Student: Which surface of the target does this binder cover?

Tutor: It covers a patch of strands and loops, rich in aromatic side chains, on a bacterial cyclophilin-like domain-containing protein. The 94-residue minibinder lays two helices across it. Every structure and binding effect we discuss is computed, not measured.

Student: The target sequence is: MKIRFIFDDQTVTGTLPDNTVTQDFVSLLPLTFKLDDYASTEKIAYLPRKLSVEDMPDGTSACAGDISYYAPWGNLVLFYRDFGYASGLIKLGHLDEGLDMLRSNESLNVTIELAESL

The starting binder is: SKKMLEKLAKLMEELAEVVVPYILKKRNNGEEVSEEEKVEYRRAYGIQRAYPSMLHLNPSDEEWNKLFKKLGFKDAKDLEKFLKKKIKEFKKKN

The predicted pose of the binder on its target:
């Protein structure tokens, strides 16, 4: 599945595998909110509800470009630096592009939507 | 002690359960949490990211004390006081 991230100045895409948690996430789209910086490693925004994560591992590590969900707080995470293992961290997919834009401390307005497949 | 460590894990879970609804309520009203409030819950967010992962490793008392100091707490009781205080504060805001 392809999703589109629409920022003020550019649009980028992400790729999600087709599984239970990614289908649950996609069912929330479109979403419009502000991504806030956390710890110079990630951008976060809270989802309107928690996702179903029952089929996912208890946690994972993260790499720059990962699109993740942090189950204990119910937030979307866009990593722009590597991060170690965290219990409750669930990988949804990865960004195809746009990492440089995320490497600032500034908050970003975003709309997230399903992308058309070719 | 093991009972204190389990108590802290439950307090962290309870804190997320009061903070997240508050954040969503502010957004639903077209508002944002203040920058002061963001600093407070981001500290709790960082603890949640580190503490449960440390629990799975079954670390020594010395290793726990290093984590508490890294997170800005003297010991487990200091963290407990912080978590209880923040839970009470965010409950009042809801």
């Amino acid at each position: 599945m392809k999703i589109r991230f629409i920022f003020d100045d550019q649009t980028v895409t992400g790729t999600l595998p087709d599984n239970t948690v990614t289908q649950d996430f996609v069912s929330l789209l479109p979403l419009t909110f502000k991504l806030d910086d956390y710890a110079s490693t990630e951008k976060i925004a809270y989802l309107p509800r928690k996702l179903s994560v029952e089929d996912m591992p208890d946690g994972t590590s993260a790499c720059a470009g990962d699109i993740s969900y942090y189950a204990p707080w119910g937030n979307l995470v866009l990593f722009y630096r590597d991060f170690g293992y965290a219990s409750g961290l669930i990988k949804l997919g990865h960004l195809d592009e746009g990492l440089d834009m995320l490497r600032s401390n500034e908050s970003l307005n975003v709309t997230i939507e399903l992308a058309e497949s070719l | 002690s093991k009972k204190m460590l389990e108590k802290l894990a439950k307090l962290m879970e309870e804190l997320a359960e009061v903070v997240v609804p508050y954040i969503l309520k502010k957004r639903n009203n077209g508002e944002e949490v203040s920058e002061e409030e963001k600093v407070e819950y981001r500290r709790a967010y960082g603890i949640q990211r580190a503490y449960p992962s440390m629990l799975h490793l079954n670390p020594s008392d010395e290793e726990w004390n290093k984590l508490f100091k890294k997170l800005g707490f003297k010991d487990a009781k200091d963290l407990e006081k912080f978590l209880k205080k923040k839970i009470k504060e965010f409950k009042k805001k809801n």

All changes are to the binder, and a design replaces the parent only by ranking above it. What does A16S do, where the helix 1 alanine rests against target W73?

Tutor: It ranks about level with the parent. Serine keeps that contact and hydrogen-bonds to the backbone of target P72, but losses elsewhere, at target P48 and D36, may offset the gain.

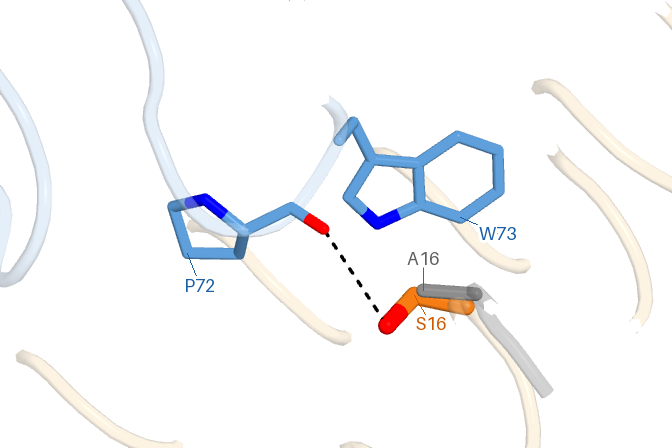
A16S, with the old side chain gray, the new one orange, and target P72 and W73 blue. These views use one predicted model apiece and draw its polar contacts as dashes; some don't hold up in repeat predictions, and the text doesn't count them.

Student: In helix 2, R42 forms a salt bridge with target D36 and leans on target Y38. What about R42Q?

Tutor: This ranks far higher and becomes the parent. Glutamine stays against Y38 and hydrogen-bonds to the backbone of target D37. Binder K38 also no longer sits near target K34, so less crowding of positive charge may help.

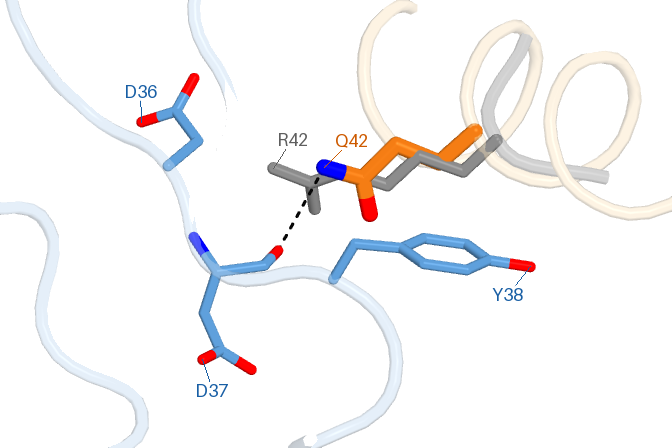
R42Q beside target D36, D37 and Y38.

Student: V20 touches target Y46 and W73, and I23 also meets Y46. What happens with V20K and I23W?

Tutor: The design ranks far lower, and its placement on the target is uncertain. Charge and extra bulk probably suit this hydrophobic contact poorly, though their effects can't be separated.

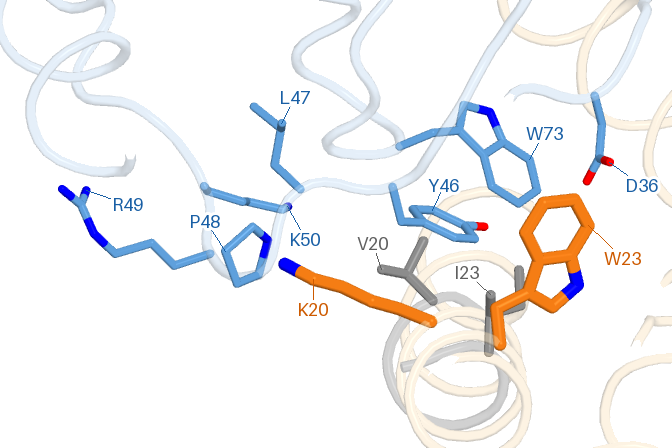
V20K and I23W near target Y46, P48 and W73.

Student: And A16L with E32V? The alanine contacts target W73, while the loop glutamate pairs with target K34.

Tutor: They rank far lower, with no reliable bound arrangement. Leucine might crowd the tryptophan, and valine cannot form the salt bridge; either could matter.

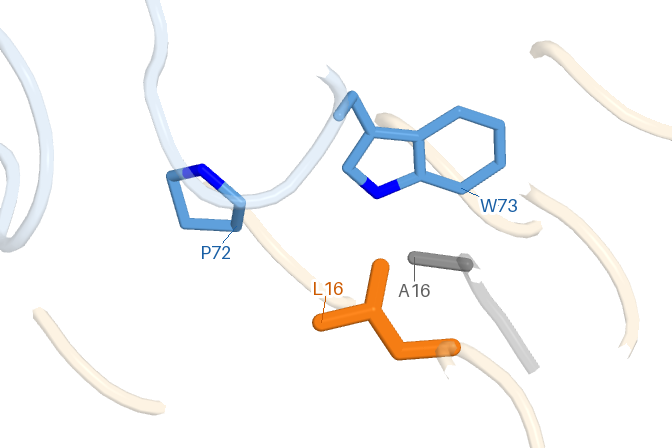
A16L beside target P72 and W73.

Student: L24, in helix 1, lies against target Y46 and P48. How does L24Y fare?

Tutor: Far lower than the parent. Tyrosine keeps both contacts and adds target L47, but binder Q48 leaves target P72, and binder R49 loses its backbone hydrogen bond to target Y70. The larger ring may shift how the other helix sits.

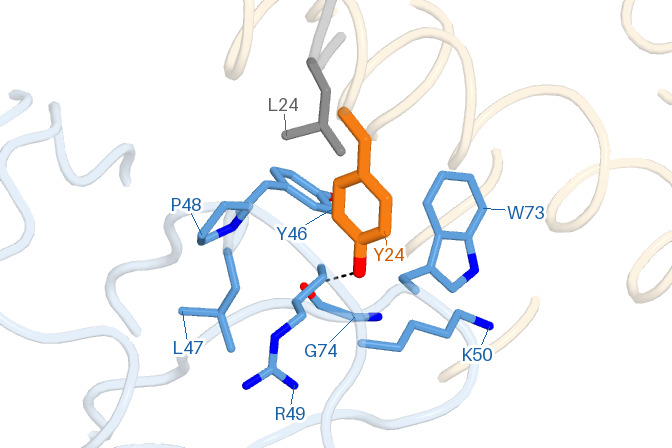
L24Y with target Y46, L47 and P48.

Student: P52, in helix 2, only grazes target S87. What does P52K give?

Tutor: A design that ranks far higher, so the parent now carries R42Q and P52K. Lysine settles against S87, and their backbones form a hydrogen bond. Proline lacks a backbone NH, so supplying one plausibly explains the gain. Binder Q48 also rearranges, making side-chain hydrogen bonds to target Y70 and W73.

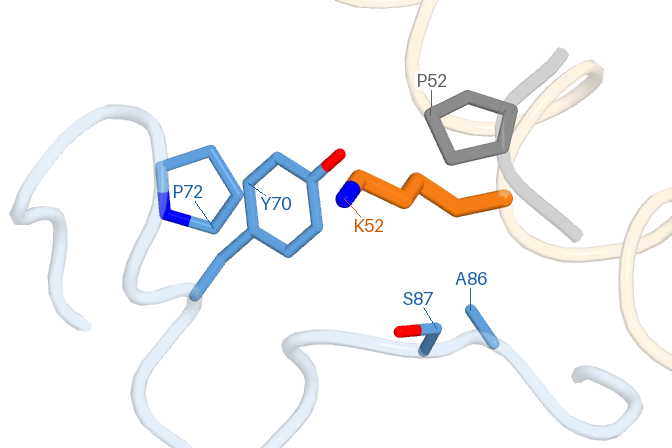
P52K near target Y70, P72, A86 and S87.

Student: Q42 bonds to the backbone of target D37 and touches target Y38. How about Q42K?

Tutor: It ranks lower. Lysine keeps both interactions, so the contacts don't explain the drop. Since arginine also trails glutamine, positive charge seems unwelcome here.

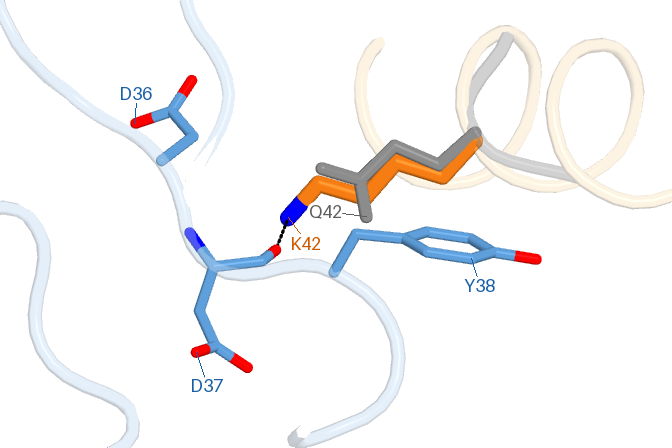
Q42K alongside target D36, D37 and Y38.

Student: Consider L24F with Y45A. L24 meets target Y46 and P48. Y45, in helix 2, nestles among target Y38, I44, Y70, W73 and N75, hydrogen-bonding to E42 and N75.

Tutor: The pair ranks far lower, and the binder can't be placed with confidence. Alanine would leave the tyrosine's pocket mostly empty, a likely cause, though a ring at position 24 may also hurt, as L24Y suggests.

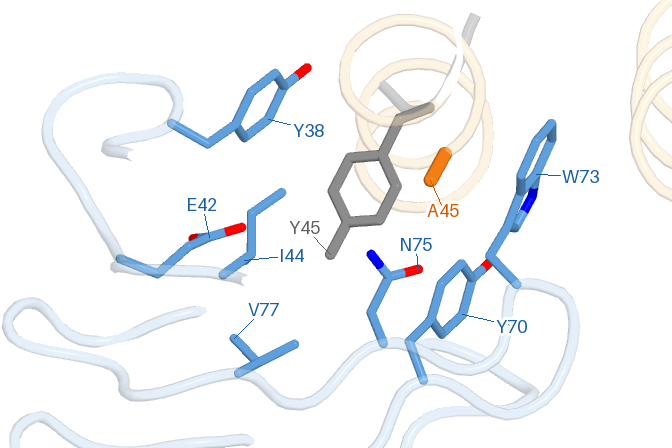
Y45A among target Y38, E42, I44, Y70, W73 and N75.

Student: L55, in helix 2, has no consistent contact with the target. Does L55E matter?

Tutor: The ranking is essentially unchanged, and the parent keeps leucine. Glutamate hydrogen-bonds to target S87, but at the rim, where water competes, that bond may be worth little.

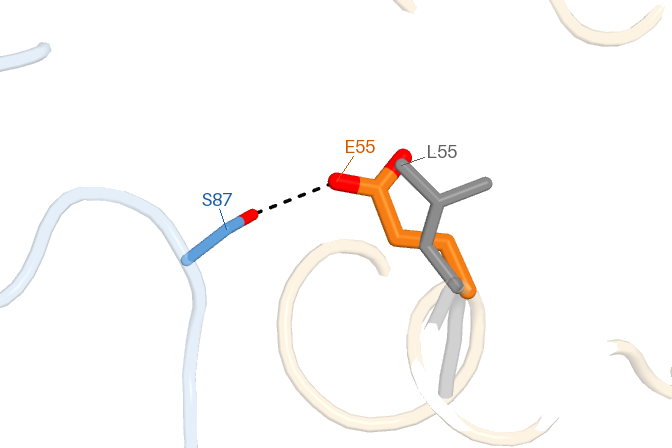
L55E next to target S87.

Student: R27, in helix 1, touches target F33 and bonds to the backbone of target Y46. Y41, in helix 2, lies against target Y46 and W73. What about R27K with Y41R?

Tutor: That ranks far lower. K27 only brushes Y46, while R41 keeps Y46 and gains a salt bridge to target D36 but leaves W73. Binder K52 also loses its backbone bond to target S87. The new charge pair apparently can't repay these losses, though neither change is isolated.

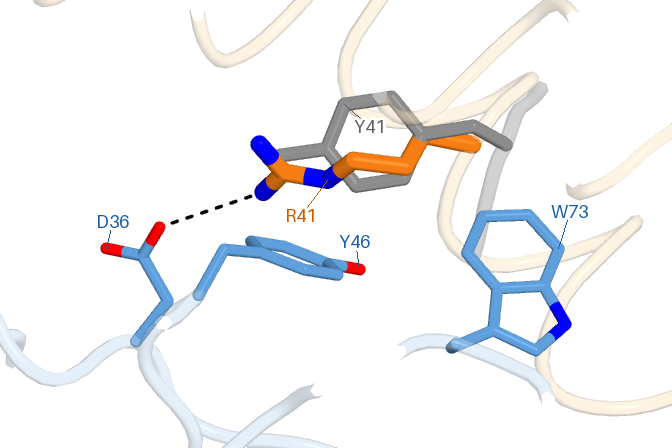
Y41R with target D36, Y46 and W73.

Student: Suppose that same arginine changes by R27Q, together with Q48H. Q48 hydrogen-bonds to target Y70 and W73 and touches P72.

Tutor: It roughly ties with the parent, which stays. Q27 makes only glancing contact with target F33 and Y46. H48 fits against P72 and W73, bonds to W73, and reaches Y70 through its backbone. Both changes may be tolerated, or a gain may cancel a loss.

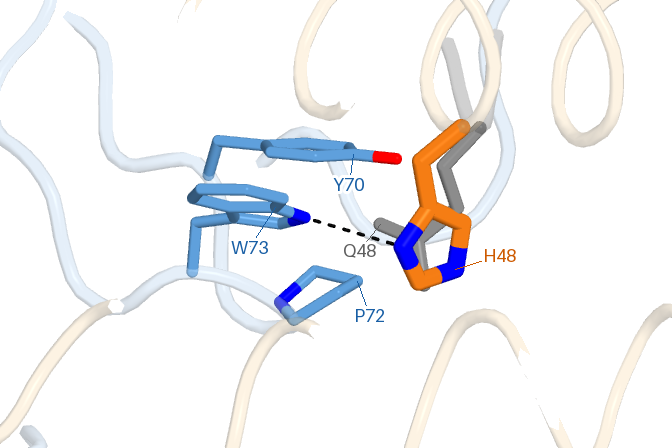
Q48H beside target Y70, P72 and W73.

Student: Y45 fills its aromatic pocket, and binder R49 pairs with target E42 while lying against target Y70 and F83. What do Y45L and R49L do together?

Tutor: They rank far lower, leaving no trustworthy picture of the complex. Leucines are hydrophobic but shorter, and cannot replace the polar bonds to E42, so this region probably needs more than a greasy surface.

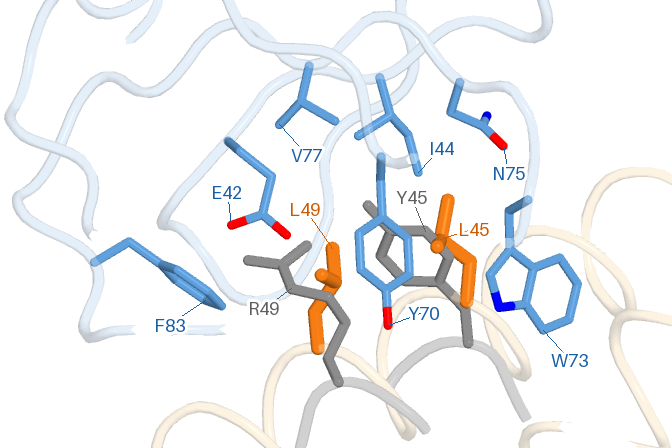
Y45L and R49L among target E42, Y70, W73, N75 and F83.

Student: In helix 2, K38 forms a salt bridge with target D36, and H56 touches target Y85. How does K38N with H56Y compare?

Tutor: It falls far lower. N38 scarcely reaches D36, while Y56 stays against Y85. Hydrogen bonds from binder Q48 to target Y70 and binder K52 to target S87 also vanish. The missing salt bridge may contribute, but so may the larger ring.

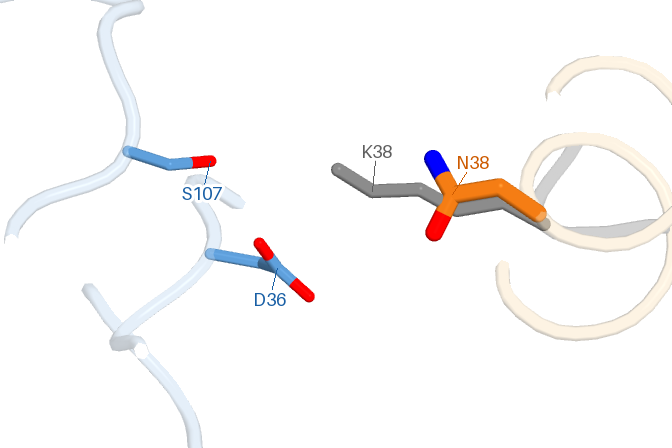
K38N near target D36 and S107.

Student: What about Y41F with Y45E? The first tyrosine contacts target Y46 and W73, and the second occupies the pocket beside target Y38.

Tutor: This design ranks far lower. F41 has only faint contact with W73. E45 bonds to target Y46 and N75 and touches Y70 and W73, but gives up target Y38, I44 and E42. An acid near E42 is plausibly unfavorable, although F41 may share the blame.

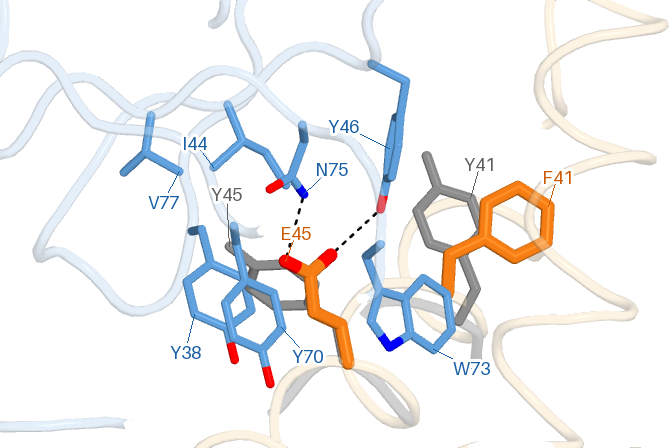
Y45E and Y41F with target Y38, Y46, Y70, W73 and N75.

Student: S53, in helix 2, hydrogen-bonds to the backbone of target Y85. Where does S53D land?

Tutor: Far lower in the ranking. Aspartate instead touches target A86 and bonds to the backbone of target S87, while binder K52 loses its own bond there and binder Q48 loses its bond to target Y70. It may displace a more useful arrangement along this loop.

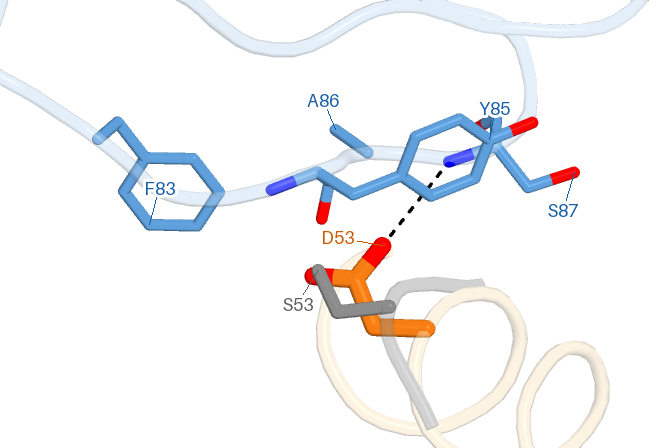
S53D beside target F83, Y85, A86 and S87.

Student: I23 rests on target Y46. What follows from I23L?

Tutor: The design ranks lower. Leucine still meets Y46, but binder Y41 trades its contact with target W73 for a hydrogen bond to target D36. The different branching may disturb neighboring packing.

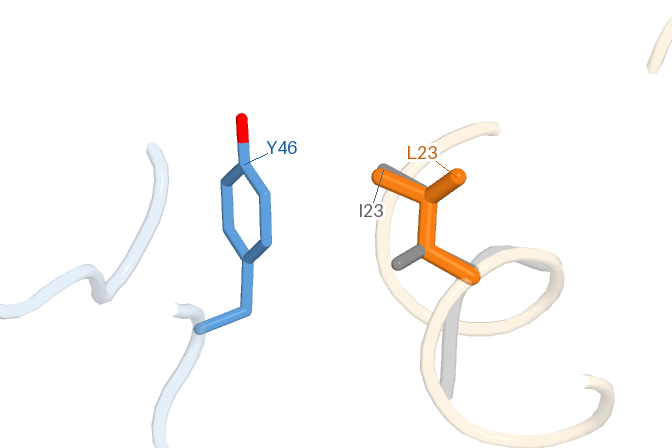
I23L next to target Y46.

Student: And Q42N, where glutamine touches target Y38 and bonds to the backbone of target D37?

Tutor: It ranks about the same, so glutamine stays. Asparagine keeps Y38 without the D37 bond, suggesting that a neutral side chain matters more here than that bond does.

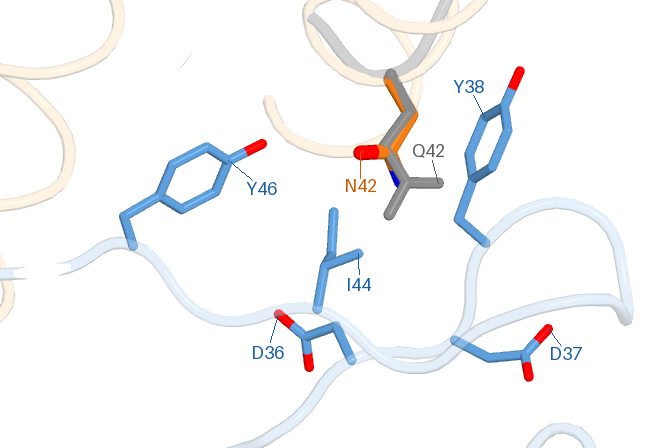
Q42N near target D36, D37 and Y38.

Student: Y41 contacts target Y46 and W73, and K52 sits against target S87, bonded backbone to backbone. What happens with Y41I and K52D?

Tutor: Together they rank higher, and both are kept. I41 touches only W73. D52 preserves the S87 interactions and adds a hydrogen bond to target Y70, which now also bonds to the backbones of binder Q48 and R49. The Q48 side-chain bond to Y70 goes, as does binder S53's bond to target Y85. The reworked network around Y70 may explain the gain, but neither change can be credited alone.

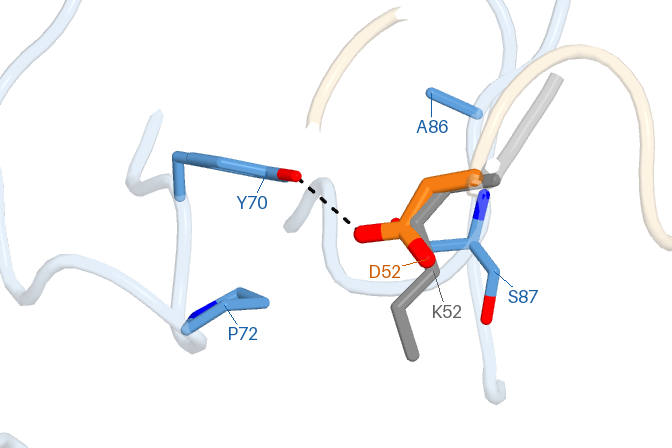
K52D with target Y70, P72, A86 and S87.

Student: Which design ranks highest overall?

Tutor: That one, which differs from the start by Y41I, R42Q and P52D. It ranks far higher than the starting binder, and its interface is confidently predicted.

Its sequence is: SKKMLEKLAKLMEELAEVVVPYILKKRNNGEEVSEEEKVEIQRAYGIQRAYDSMLHLNPSDEEWNKLFKKLGFKDAKDLEKFLKKKIKEFKKKN

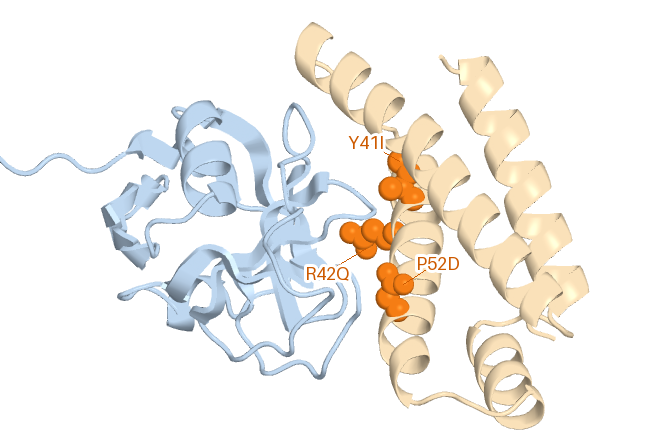
The whole final complex, with the target pale blue, the binder pale orange, and the side chains from Y41I, R42Q and P52D as orange spheres.

Student: So what does this target want from a binder?

Tutor: The predictions favor compact hydrophobic side chains over target Y46 and W73, supplied by binder A16, V19, V20, I23, L24, I41 and A44. Shape counts, with isoleucine preferred to leucine at 23 and leucine to tyrosine at 24.

At the center they favor binder Y45, whose ring fills the pocket while its hydroxyl makes polar bonds, and binder R49, paired with target E42. Every design replacing Y45 ranks far lower, though each has a second change. Around these, they favor a neutral amide at binder position 42, a hydrogen-bonding side chain at 48, a backbone NH at 52 for target S87, and serine at 53. Binder K38's salt bridge to target D36 may also be worth keeping.

For predicted binding, avoid positive charge at 42, proline at 52, aspartate at 53, and probably charge or extra bulk on the hydrophobic face of helix 1. An added contact seems to be worth little when it unsettles the bonds to target Y70 and S87.